Scientist: What kind of surface does the binder cover on RuvA, the Holliday junction branch migration subunit from Bacteria candidate phyla?

Colleague: A largely nonpolar one, made of helices, loops and a short stretch of strand. The structures and binding effects described here are all predictions from computation, not measurements.

Scientist: Here is the target sequence: MIGSLKGIVSEVLPGFMLLDVDGVGYRVHASVPTLASCVSGEERRLYIHDHVREDSRDLYGFPTAADLAMFERLISISGIGPKAALTLLSVGSVEIIRRAIMAGDIALLTSVPGVGTKTAQKIVLEMKGQLVDEPGESMEDRDVVEALMSLGYASAQARAALKQVDVTVTDTSERIRLALKNLSKR

And here is the starting minibinder, 64 residues long: SEKEEAIRQMMKILVRYYKNHAEDYDPEAIIDELKAVLRLYAKAQGYSDEEFQEYWKELQEMLQ

Co-folded model of the target and the binder:
């Protein structure tokens, strides 16, 4: 499974780019804003969803790991395919989609061709509890929360403990240590 | 405003995408895709349908 590719953008075409990695031209599907931001000859890293089916294999490329994670969550839901998920991510940021899901904003989700009310409701229902990120939470704080969860704490416990850590402490390892201290009563 | 600057930057990106591909590929299919992207972006930024139609008309003029 291909998880990321770093190479030279050799061509940009409708719906995909060719990404040259040491002489191999990968066909990488991407959103219109992502494709439009690419310049032929530029080196680019993309995070890849390697979409393998019995009769097809398609690569979907994203500028950030957060975009890839949201795409993979979206397509895991029955009724939403890769094209609709790419279009949703064209809104400019993952934060907008995450916020819409958390708020139950059916109207935004149904704005995408091929996403009906039933599918939008399913997205909200199935994903609302799965999202780890909080509004305004930094990538570093997300890393701390994920580390605490890997040690067996619930996300709500981890976030509550992290909130007690002095905001002037910026080192991720030290924030983990202090949050663990807050969680450990024994 | 930051909001108006953001949608105009998106419009410039979409116009560049069209101009890069319209001579070699189906321009009507490309235009349909641009409209869907701009409509979704505008709704996400809190624009009304009426405001979207005004930006879409302006974008279409920029394609010429």
């Amino acid at each position: 499974m291909i998880g990321s590719l770093k190479g030279i953008v050799s061509e940009v075409l409708p719906g995909f780019m060719l990404l040259d990695v040491d002489g191999v031209g990968y066909r990488v599907h991407a959103s219109v804003p992502t494709l439009a931001s690419c310049v032929s000859g530029e080196e680019r890293r993309l995070y890849i969803h390697d979409h393998v089916r019995e009769d097809s294999r398609d690569l979907y490329g994203f500028p950030t790991a957060a975009d890839l994670a949201m795409f993979e969550r979206l397509i895991s839901i029955s009724g939403i395919g890769p094209k609709a998920a790419l279009t949703l991510l064209s809104v400019g940021s993952v934060e907008i989609i995450r916020r819409a899901i958390m708020a139950g904003d059916i109207a935004l989700l149904t704005s995408v061709p091929g996403v009906g009310t039933k599918t939008a409701q399913k997205i909200v229902l199935e994903m609302k509890g799965q999202l780890v990120d909080e509004p305004g939470e930094s990538m570093e704080d997300r890393d701390v929360v994920e580390a605490l969860m890997s040690l067996g704490y619930a996300s709500a416990q981890a976030r509550a403990a992290l909130k007690q850590v002095d905001v002037t402490v910026t080192d991720t390892s030290e924030r983990i240590r202090l949050a663990l201290k807050n969680l450990s009563k024994r | 405003s930051e909001k108006e600057e953001a949608i105009r930057q998106m419009m410039k990106i979409l116009v560049r995408y069209y101009k890069n591909h319209a001579e070699d590929y189906d321009p009507e299919a490309i235009i349909d895709e641009l409209k869907a992207v701009l409509r979704l972006y505008a709704k996400a930024q809190g624009y009304s349908d009426e405001e979207f139609q005004e930006y879409w008309k302006e974008l279409q003029e920029m394609l010429q």

How do they meet?

Colleague: The binder's first helix lies along target residues Val12 to Gly15 and Val32 to Ala36. Its second helix also touches target Val32, then reaches across to a patch around target Leu88, Val91 and Leu108.

Scientist: Take this design as the baseline, to be replaced whenever a mutant ranks higher. What does Tyr17Met + Tyr25Val do?

Colleague: It ranks lower. Binder Tyr17 hydrogen-bonds to the target's Gly15 backbone and rests against its Val32, Leu35 and Ala36, while binder Tyr25 covers target Pro14. With both rings gone, the model cannot place the binder reliably. Either swap could be responsible.

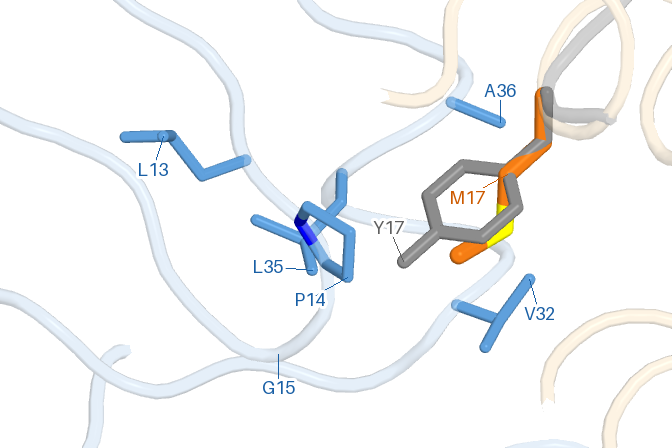
Tyr17Met overlaid on the earlier pose near target Gly15, Val32, Leu35 and Ala36, with the old side chain gray, the new one orange and target residues blue. Only one of the repeated predictions is pictured each time, with dashes for its possible hydrogen bonds; a bond that most other predictions lack is treated as absent in the text.

Scientist: What about Met10Ser?

Colleague: That is expected to reduce affinity. Binder Met10 lies against target Pro33, and the mutant has no dependable pose. Serine is probably too short and polar to cover the proline ring.

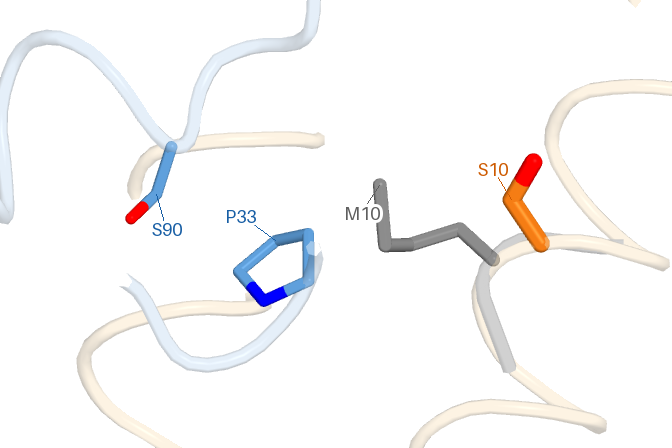
Met10Ser superimposed on the earlier pose, beside target Pro33 and Ser90.

Scientist: And Val37Leu, on the second helix?

Colleague: The mutant is less likely to bind, by the model. Binder Val37 sits against target Val32 and Ser90, but with leucine the docking becomes uncertain. Both are hydrophobic, so shape may matter: leucine branches farther from the backbone.

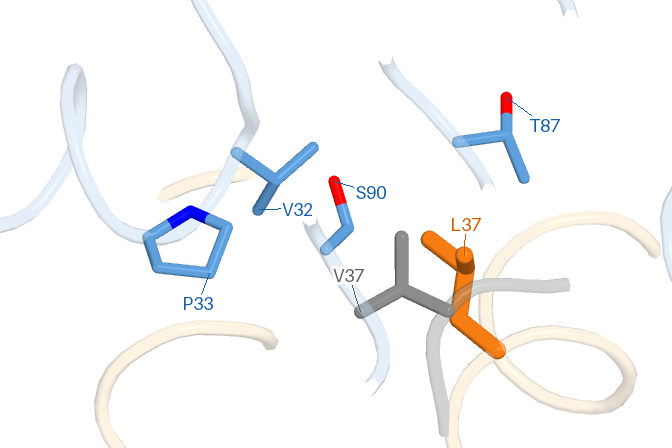
Val37Leu with target Val32, Pro33, Thr87 and Ser90.

Scientist: How does Leu40Gln fare?

Colleague: It is computed to be unfavorable. Binder Leu40 nestles among target Thr87, Leu88, Val91, Leu108 and Val112, and no clear arrangement emerges with glutamine. An amide there would presumably give up water and find few hydrogen-bond partners in return.

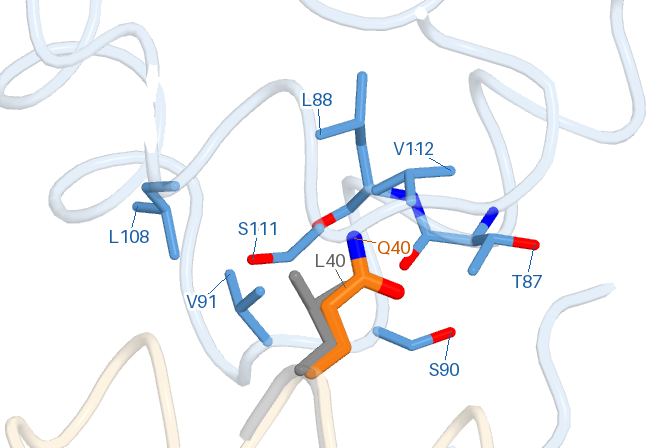
Leu40Gln laid onto the earlier pose among target Leu88, Val91, Leu108 and Val112.

Scientist: Suppose we make Ile13Phe + Tyr41Phe.

Colleague: The pair ranks lower. In the baseline, binder Ile13 only grazes target Ala36, and binder Tyr41 leans on target Val91. The mutant's placement is unreliable, so I can't tell whether the added bulk at 13 or the missing hydroxyl at 41 matters more.

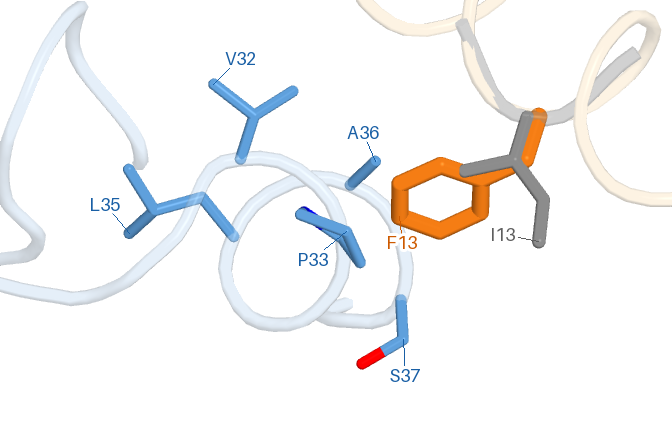
Ile13Phe overlaid on the earlier pose near target Pro33, Leu35 and Ala36.

Scientist: What happens with Tyr17Phe alone?

Colleague: Affinity is expected to fall. The ring that meets target Val32, Leu35 and Ala36 remains, yet the binder finds no convincing pose. Only the hydroxyl is removed, which suggests that the hydrogen bond to the target's Gly15 backbone helps position the helix.

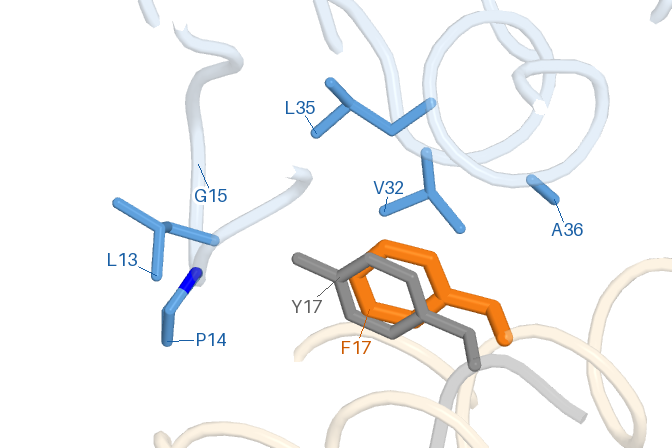
Tyr17Phe with target Gly15, Val32, Leu35 and Ala36.

Scientist: And Met10Ile + Ala44Val?

Colleague: By the model, binding becomes less likely. Binder Met10 and Ala44 touch target Pro33 and Val91 respectively, and the mutant leaves the complex ill defined. Both new side chains branch at the beta carbon, which helices tend to disfavor, but neither swap can be singled out.

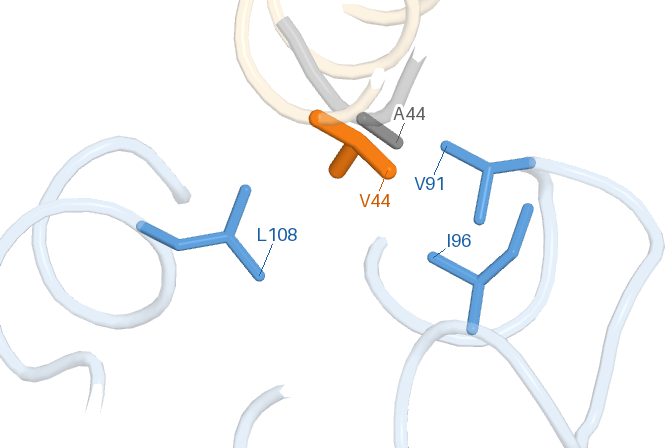
Ala44Val beside target Val91, Ile96 and Leu108.

Scientist: What comes of His21Phe + Tyr41Ser?

Colleague: This mutant ranks far higher and becomes the baseline. Binder Phe21 covers target Val12, Leu13 and Pro14 as histidine does, and its less polar ring plausibly suits them better. Binder Ser41 gives up the tyrosine's contact with target Val91.

Elsewhere, binder Ile30 gains target Pro14, while binder Tyr17, Leu40 and Ala44 lose target Ala36, Thr87 and Val91 respectively. The binder may be settling differently, and the two swaps share the credit.

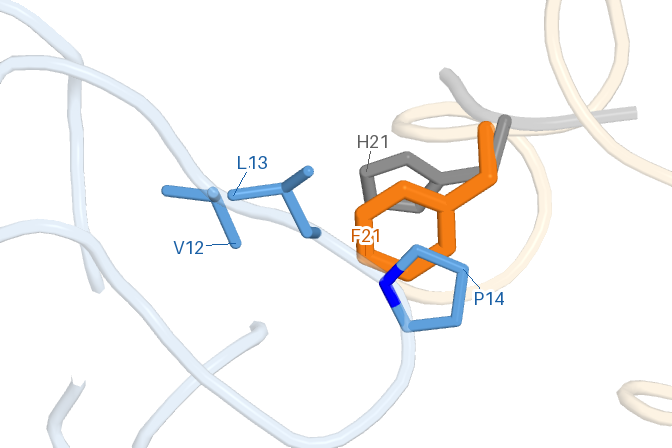
His21Phe against target Val12, Leu13 and Pro14.

Scientist: On that baseline, what does Val37Ile + Leu63Met do?

Colleague: It is expected to enhance affinity, and both swaps carry forward. Binder Ile37 keeps target Val32 and Ser90 as partners, while position 63 makes no lasting contact before or after. Binder Leu34 picks up target Val32 and binder Ala44 reaches target Leu108, though binder Lys43 leaves target Ser111.

Unlike leucine, isoleucine keeps valine's branching while adding a carbon, which may improve the fit. Still, the baseline has changed since the leucine mutant, and the swap at 63 could contribute.

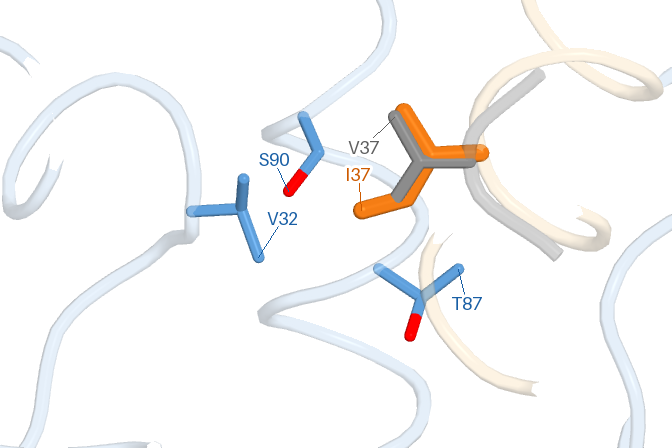
Val37Ile with target Val32, Thr87 and Ser90.

Scientist: How about Arg16Gln + Phe21Glu?

Colleague: That is computed to be strongly unfavorable. Binder Arg16 only brushes target Ala36 in this baseline, whereas binder Phe21 covers target Val12, Leu13 and Pro14. The mutant has no trustworthy pose. Putting a charge on that nonpolar patch is the likelier cause, though the arginine's loss may add to it.

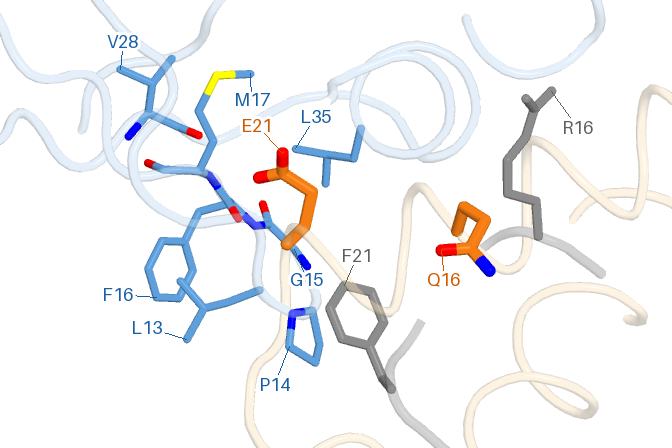
Phe21Glu and Arg16Gln superimposed on the earlier pose, with target Leu13, Pro14, Gly15 and Leu35.

Scientist: What is the effect of Leu14Val?

Colleague: It ranks lower. Binder Leu14 just skims target Val32, and valine has no consistent contact with the target. So small a difference hardly explains the result; weaker packing within the binder is one possibility.

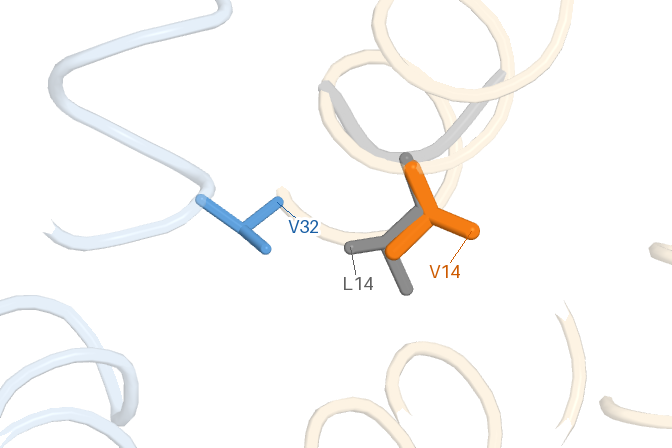
Leu14Val near target Val32.

Scientist: And Asn20Met?

Colleague: This one is more likely to bind, by the model, and is the new baseline. Binder Asn20 has no stable partner on the target, but methionine reaches target Val12, and binder Tyr17 regains target Ala36. The longer, nonpolar side chain seems to extend the hydrophobic contact beside binder Phe21.

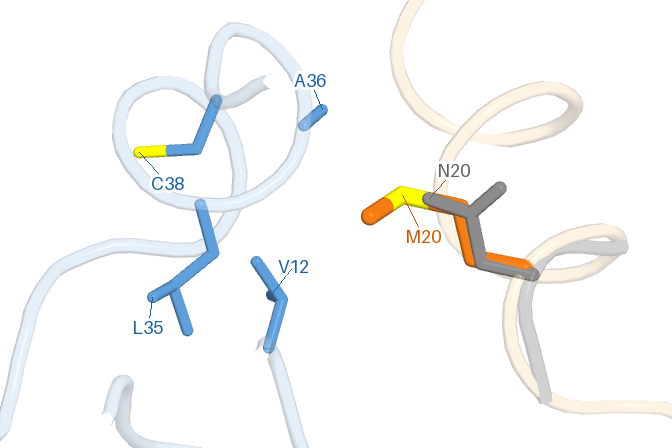
Asn20Met with target Val12, Leu35, Ala36 and Cys38.

Scientist: What does the model make of Tyr17Arg + Glu33Asp?

Colleague: It expects a large drop in affinity, and the pose becomes doubtful. Arginine can donate hydrogen bonds, but it brings a charge to where binder Tyr17 meets target Val32, Leu35 and Ala36. Aspartate is shorter than binder Glu33, which lies against target Val32. Either change could hurt.

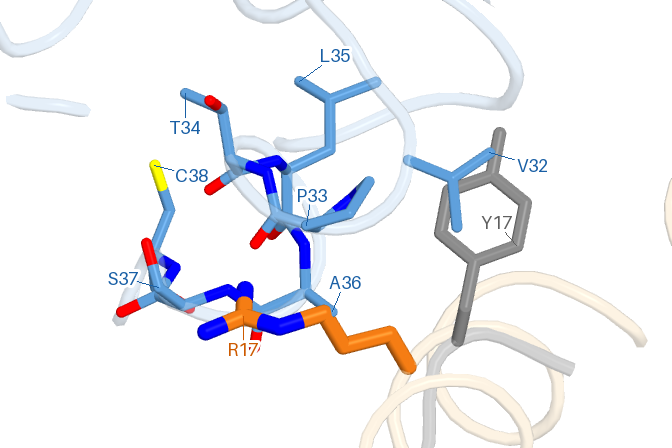
Tyr17Arg laid onto the earlier pose near target Val32, Leu35 and Ala36.

Scientist: Where does Tyr17Ala + Ala44Ser land?

Colleague: It ranks far lower. Binder Ala17 loses the hydrogen bond to target Gly15 and the contact with target Leu35, and scarcely reaches target Val32 and Ala36. Binder Ser44 still touches target Leu108. Binder Met20 and Tyr25 gain target Ala36 and Leu13 respectively, but that doesn't compensate. The missing tyrosine is probably the main cost, although serine's polarity may count too.

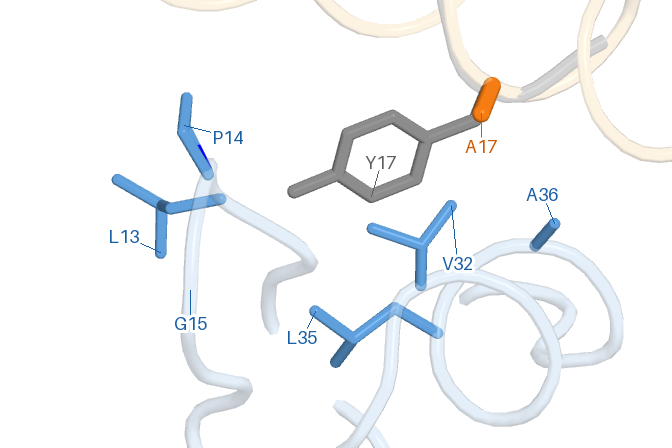
Tyr17Ala with target Gly15, Val32, Leu35 and Ala36.

Scientist: And Pro27Ala + Ala44Leu?

Colleague: It ranks about level, so the baseline stays. Binder position 27 has no regular contact with the target either way. Binder Leu44 adds target Val91 and Ile96 to the existing contact with target Leu108. Binder Met10 and Ser41 also reach target Val91, and binder Leu40 meets target Ser111. There appears to be room at 44, but the extra contacts bring no net predicted gain in this pairing.

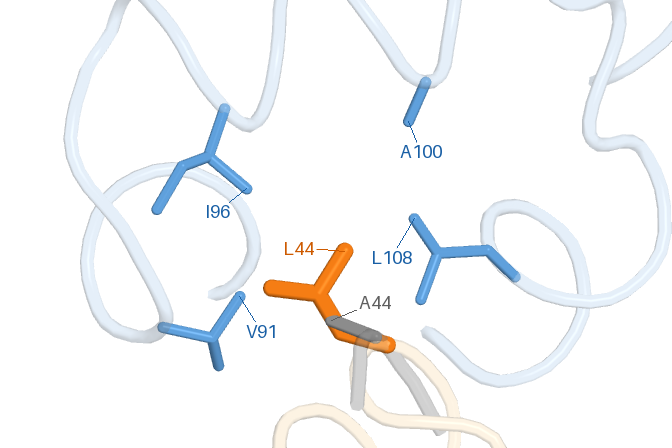
Ala44Leu among target Val91, Ile96, Ala100 and Leu108.

Scientist: Which design comes out best overall?

Colleague: The one carrying Asn20Met + His21Phe + Val37Ile + Tyr41Ser + Leu63Met. It ranks far above the start, and its interface is modelled with confidence.

Its sequence is: SEKEEAIRQMMKILVRYYKMFAEDYDPEAIIDELKAILRLSAKAQGYSDEEFQEYWKELQEMMQ

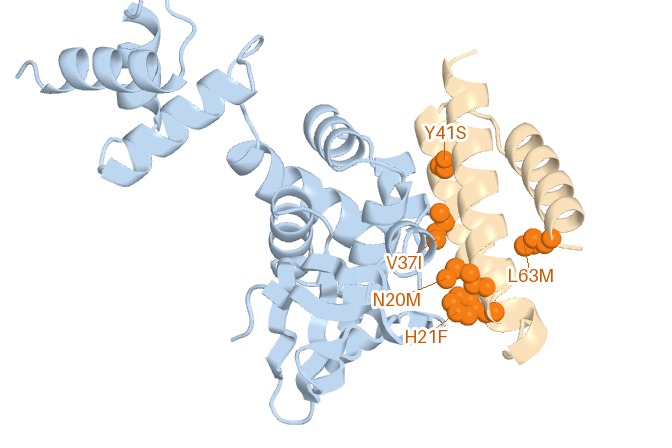
The whole final complex, with the target pale blue, the binder pale orange and side chains that differ from the start as orange spheres.

Scientist: So what does this target want from a binder?

Colleague: The predictions favor nonpolar cover, positioned by hydrogen bonds to the target's backbone. On the binder's first helix, they favor tyrosine at 17, bonding to target Gly15 and resting on target Val32, Leu35 and Ala36. Every mutant that replaces it ranks lower, even with phenylalanine. Beside it, binder Met20 covers target Val12, and binder Phe21 covers target Val12 to Pro14. Binder Arg16 bonds to the backbone of target Ala36 in the final model, and binder Tyr25 lies on target Pro14, though neither is changed alone.

On the second helix, they favor a beta-branched hydrophobic residue at 37, against target Val32 and Ser90, and leucine at 40, among target Leu88, Val91, Leu108 and Val112. Binder position 41 can be small, and alanine is enough at 44.

They disfavor serine at binder position 10, valine at 14, leucine at 37, glutamine at 40 and, on the evidence of paired swaps, charges at 17 or 21. Suitable shape and polarity seem to matter more here than simply touching more of the target.